# A nanobody against flavin reductase, substitution by substitution

The target is a flavin reductase from Micromonosporaceae: MTAHVPVRPSWACAACAEDWPCDVRRAELAAEPRTSVMVFLAGHFGEAVGDLPAVPVGELYRRFLGGSSTAPARDNAKPWRRR

The starting nanobody is: EVQLQASGGGLVQAGGSLRLSCAASGRTSDILAVAWFRQAPGKEREFVTAIRWDAGVASYTDSVKGRFTISRDNAKNTVYLEMNSLKPEDTAVYYCATRLRYLGGPLRNDEAYDYWGQGTQVTVSS

In silico complex, binder last:
Amino acid sequence: MTAHVPVRPSWACAACAEDWPCDVRRAELAAEPRTSVMVFLAGHFGEAVGDLPAVPVGELYRRFLGGSSTAPARDNAKPWRRR
Amino acid sequence: EVQLQASGGGLVQAGGSLRLSCAASGRTSDILAVAWFRQAPGKEREFVTAIRWDAGVASYTDSVKGRFTISRDNAKNTVYLEMNSLKPEDTAVYYCATRLRYLGGPLRNDEAYDYWGQGTQVTVSS
């Protein structure tokens, strides 16, 4: 059985072909501490920005870090691009 | 705009094989995924398989897993569906479709596919 890990540089899931992190991987991560998951996904977001230069950075941000657990930083605390 | 041409359908006996082709033309540089859907008479269209264009990884519905193989030839902008061990239940019009957007949700979500080919008939006789 293939693990739900990203295939770089495309960031498709190796097991299910969905955009990584896929629903299965997200369910696995839901059992881990929220802060650890956020750090983990932020690191991968940075890698994905480098691998996928044709994808708007805001789309990648939403894909990796835009879940309901993300604080409303888009309005006040994080001055990174908000367009 | 992307235009898709599906071909390779036909009549085959149960246990036989067919290879479908889906050739893409037009604005093909932004294709993210190509999928095959099928629709039997009187039934709703159903997902069969999809391939991620750049990664080459694929997903299959359970009923075809192990029998069908999707592949791509990026130089020709063409996706192939090799269908082996065909069953009468595989009889349907097969459609290929492309997804050009990143916010499409699951690969089986037919509403997220931007361009669709004309169908090609596959008929499997018992």

The site lies in the target's loops. From the binder's second recognition loop, CDR2, Arg52 meets target Ala12, Ala17 and Asp19, while Asp54 and Val57 touch target Ser10 and Ala17, respectively. From CDR3, Tyr102 rests on target Val55, and Leu107 on target Ala17 and Glu18. Numbering is sequential along each chain and follows no antibody scheme.

All structures here are modelled, and their effects on binding are predicted rather than measured. Each step alters the working design, the best so far, and is compared with it.

## The CDR2 and CDR3 contacts

Step 1 puts alanine in place of binder Arg52 and is predicted to weaken binding greatly. Besides packing against the target, arginine hydrogen-bonds to its Ala17 backbone and forms a salt bridge with its Asp19. A methyl group can do neither, and the variant has no reliable placement.

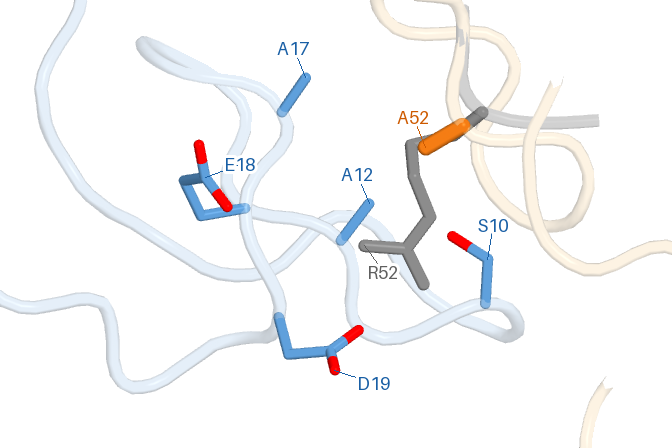
Alanine (orange) in place of Arg52 (gray), overlaid on the earlier pose near target Ala12, Ala17 and Asp19 (blue). Each close-up shows one of several predicted models, with close polar atoms joined by dashes; the text counts only contacts that most of the models share.

With phenylalanine in place of Tyr102 in step 2, the nanobody is less likely to bind, by the model. The ring that met target Val55 remains, so the missing hydroxyl may matter, but the new pose is too uncertain to show how.

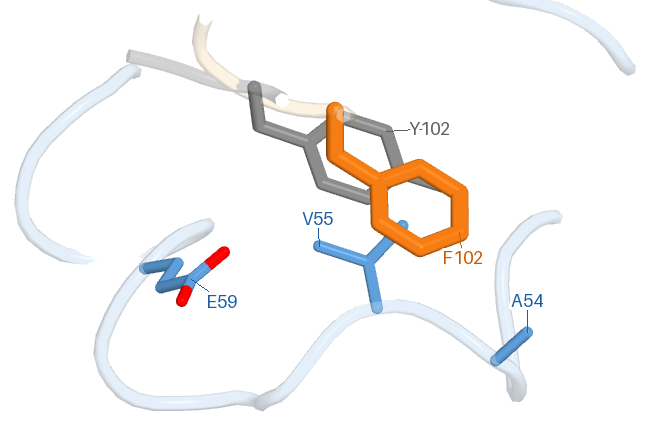
Phenylalanine in place of Tyr102, with target Ala54, Val55 and Glu59.

Step 3, arginine in place of CDR2's Ala55, sharply weakens predicted binding. Alanine only grazes target Val7, Ser10 and Ala12. A long, charged side chain may not fit there, though no dependable pose confirms this.

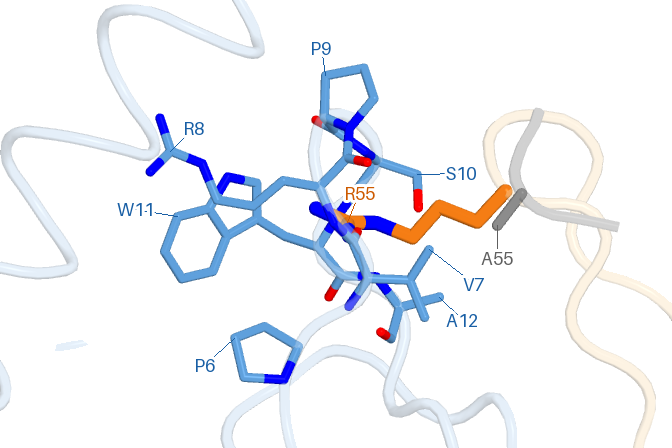
Arginine in place of Ala55, overlaid on the earlier pose near target Val7, Ser10 and Ala12.

Proline in place of binder Arg52, step 4, makes binding far less likely in the model. The complex is poorly defined; proline cannot pair with target Asp19 and may also distort CDR2.

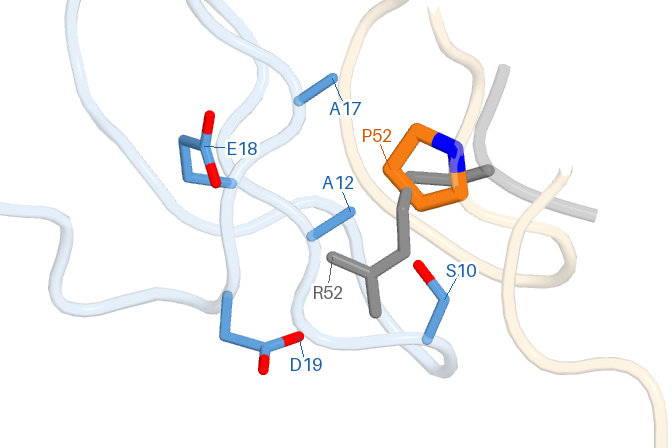
Proline in place of Arg52, overlaid on the earlier pose near target Ala17 and Asp19.

Step 5 tries arginine in place of binder Leu107, and binding is expected to weaken greatly. Leucine lies against target Ala17 and Glu18, with a backbone hydrogen bond to the latter. Arginine might seem a partner for that glutamate, yet the model cannot place the variant with confidence, suggesting that nonpolar packing matters more here.

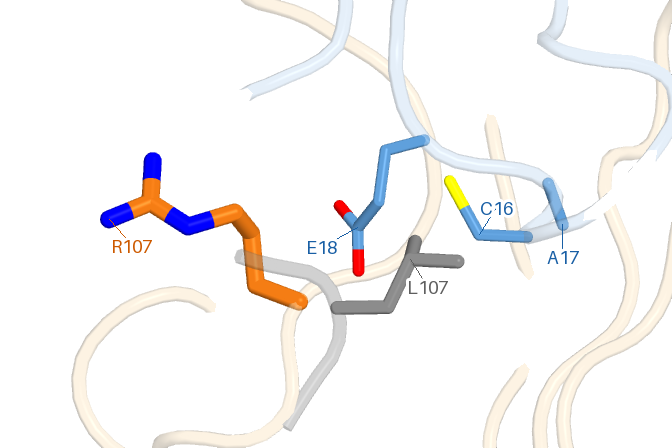
Arginine in place of Leu107, overlaid on the earlier pose near target Ala17 and Glu18.

## CDR1

Step 6 puts aspartate in place of binder Leu32 and is predicted to strengthen binding greatly. Leucine has no lasting target contact, while aspartate brings a like charge near target Asp19, normally a penalty. However, the pose shifts: binder Arg99 gains a salt bridge to that Asp19 and binder Gly105 a backbone hydrogen bond to it, while Tyr102 loses its packing on target Val55. The benefit is probably indirect, arising from this rearrangement. Asp32 joins the working design.

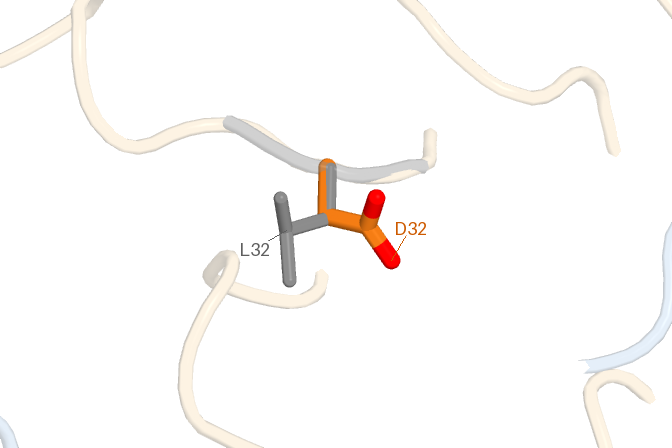
Aspartate in place of Leu32, with the old binder overlaid on the new pose and no target residue near enough to draw.

## CDR2 and the target's N-terminal region

Histidine in place of binder Arg52, step 7, weakens predicted binding. It still touches target Ala12 but loses the bonds to target Ala17 and Asp19, and binder Gly105 releases Asp19 too. New packing of binder Pro106 against target Trp80 apparently cannot compensate.

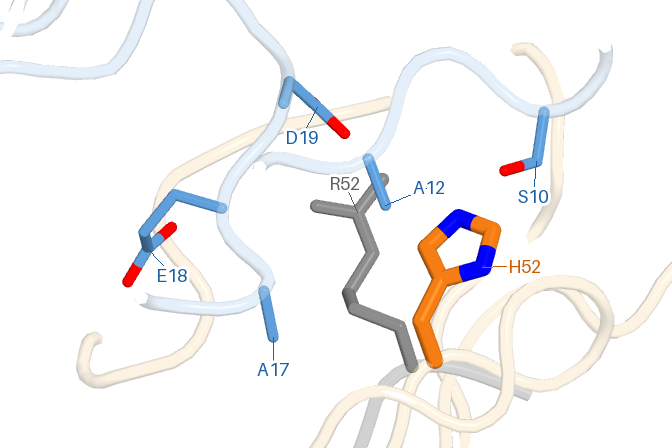
Histidine in place of Arg52, with target Ala12, Ala17 and Asp19.

In step 8, serine in place of Ala55 leaves the nanobody far less likely to bind, by the model. Both residues contact target Val7, whose nonpolar surface may suit a hydroxyl poorly. Elsewhere, binder Arg45 comes near the similarly charged target Arg83. Neither observation clearly explains so large a loss.

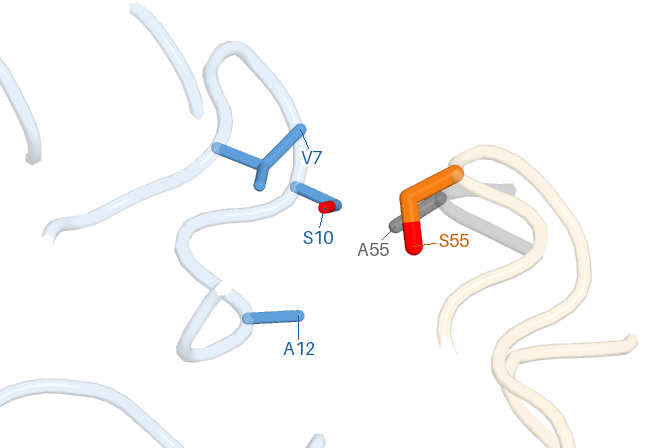
Serine in place of Ala55, with target Val7, Ser10 and Ala12.

Step 9 puts phenylalanine in place of binder Arg52, and predicted binding weakens steeply. No trustworthy pose emerges, and the ring has no donor to replace arginine's bonds to target Ala17 and Asp19.

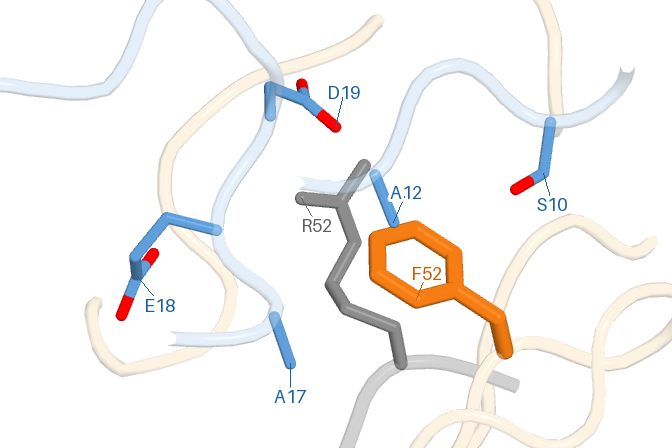
Phenylalanine in place of Arg52, with target Ala12, Ala17 and Asp19.

Tryptophan in place of binder Arg52, step 10, is also predicted to weaken binding greatly. The placement is uncertain. Tryptophan can donate a hydrogen bond, but its bulky, neutral ring is presumably a poor partner for target Asp19.

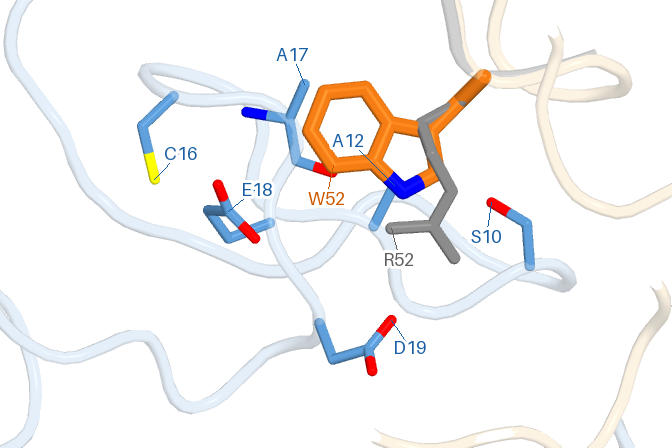
Tryptophan in place of Arg52, overlaid on the earlier pose near target Ala17 and Asp19.

Step 11 combines tyrosine in place of binder Arg52 with threonine in place of Ala55, making binding far less likely in the model. The pair removes the charge facing target Asp19 and adds bulk where alanine met target Val7. The pose is unresolved, and the two effects cannot be separated.

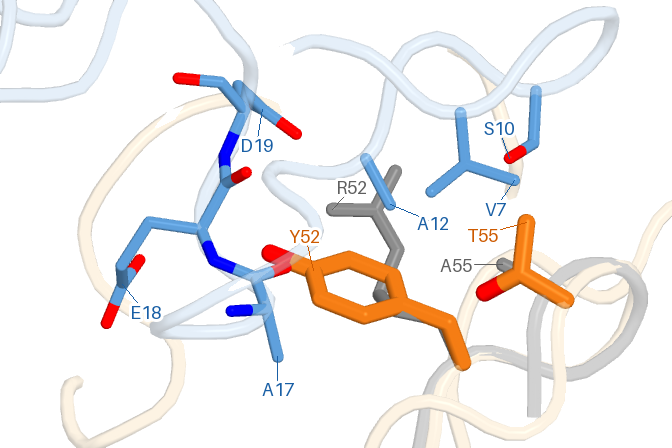
Tyrosine and threonine in place of Arg52 and Ala55, overlaid on the earlier pose near target Val7, Ala17 and Asp19.

## Along CDR3

Step 12 combines arginine in place of binder Tyr102 with phenylalanine in place of Leu103, making binding more likely in the model. Tyrosine only brushes target Ala54, Val55 and Pro79, as leucine does target Arg74 and Lys78. Now arginine settles against target Ala54 and phenylalanine against target Arg82. Firmer packing may explain the gain, though neither substitution can be credited alone. Both are carried forward.

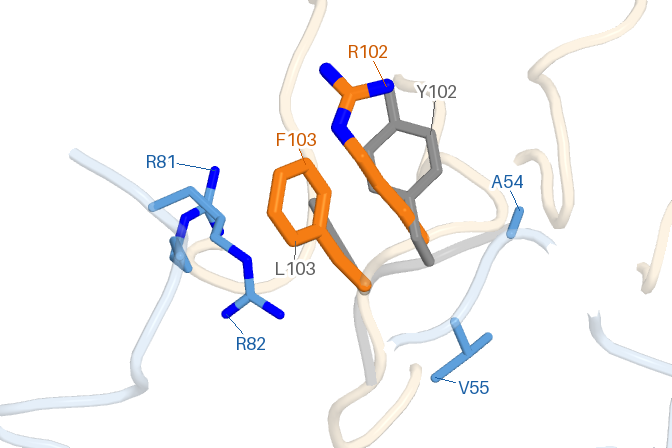
Arginine and phenylalanine in place of Tyr102 and Leu103, with the old binder overlaid on the new pose near target Ala54 and Arg82.

Leucine in place of binder Asp114, step 13, is predicted to strengthen binding. Neither residue touches the target consistently, so direct contacts do not explain the result. The pose shifts, perhaps because removing a charge changes how CDR3 sits. The working design keeps Leu114.

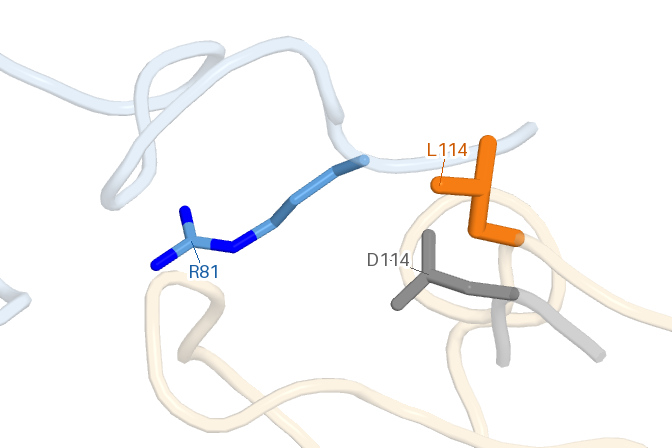
Leucine in place of Asp114, with target Arg81.

## Arginines in CDR2 and CDR3

With isoleucine in place of binder Arg52 in step 14, modelled binding weakens greatly. The variant finds no convincing pose; a branched hydrocarbon could pack but cannot supply the polar bonds to target Ala17 and Asp19.

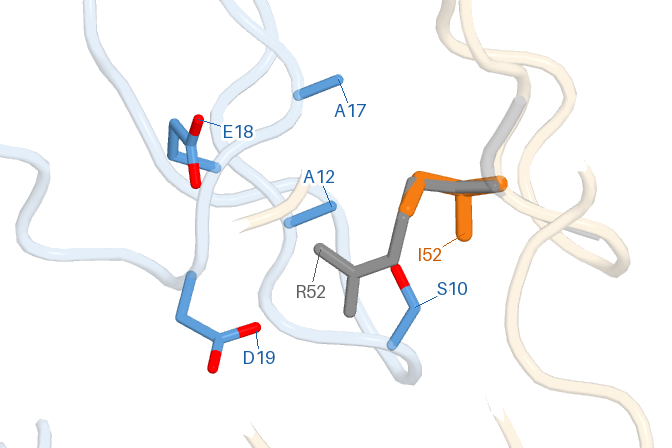
Isoleucine in place of Arg52, with target Ala12, Ala17 and Asp19.

Step 15 returns to phenylalanine in place of binder Arg52, and the model again finds binding far less likely. Its position on the target remains uncertain, suggesting that the altered CDR3 does not relieve the need for arginine's bonds.

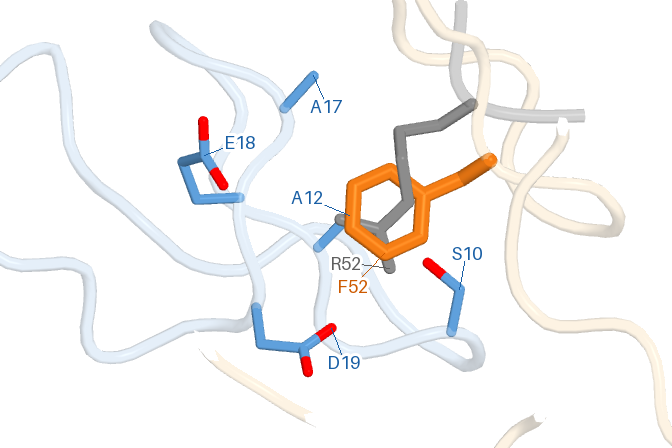
Phenylalanine in place of Arg52, beside target Ala17, Glu18 and Asp19.

Step 16, asparagine in place of binder Arg102, is predicted to weaken binding. Contact with target Ala54 survives, but the pose moves and the working design's backbone hydrogen bond from this position to target Asn76 disappears. The longer arginine may help hold the loop where that bond can form.

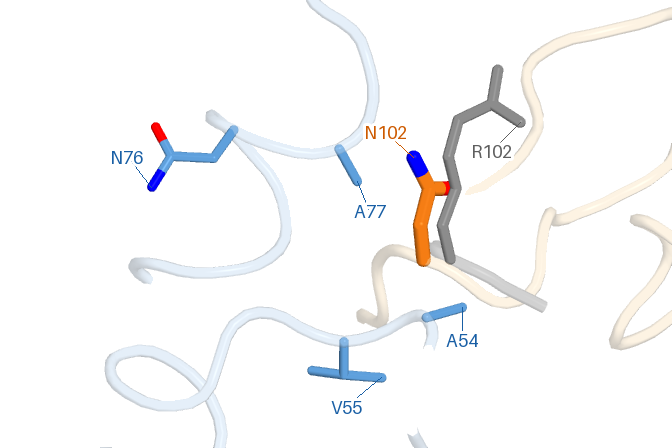
Asparagine in place of Arg102, with target Ala54 and Asn76.

## The whole interface

The best design comes from step 13. It carries Asp32, Arg102, Phe103 and Leu114, and by the model it has a confident interface and is far more likely to bind than the starting nanobody.

Its sequence is: EVQLQASGGGLVQAGGSLRLSCAASGRTSDIDAVAWFRQAPGKEREFVTAIRWDAGVASYTDSVKGRFTISRDNAKNTVYLEMNSLKPEDTAVYYCATRLRRFGGPLRNDEAYLYWGQGTQVTVSS

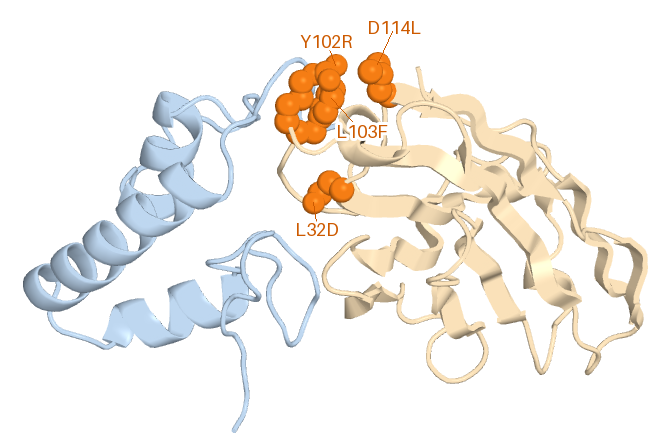
The final complex, with the target pale blue, the binder pale orange and side chains that differ from the start as orange spheres.

The predictions favor a binder that grips target Ala17 through Asp19. Binder Arg52 is central, probably because it combines reach, positive charge and hydrogen-bond donors. Binder Arg99 and the Gly105 backbone also engage target Asp19. Nonpolar side chains flank these bonds: binder Leu107 on target Ala17 and Glu18, Val57 on target Ala14 and Ala17, and the small Ala55 on target Val7.

At binder position 102, a long side chain with a polar tip seems preferred, with arginine reaching target Ala54. Binder Phe103 ends up against target Pro79, and Glu111 against target Trp80. The model also favors aspartate at binder position 32 and leucine at 114, apparently through their influence on the pose.

On the binder, the predictions argue against replacing Arg52, putting a larger or polar residue at 55, introducing arginine at 107, or shortening Arg102 to asparagine.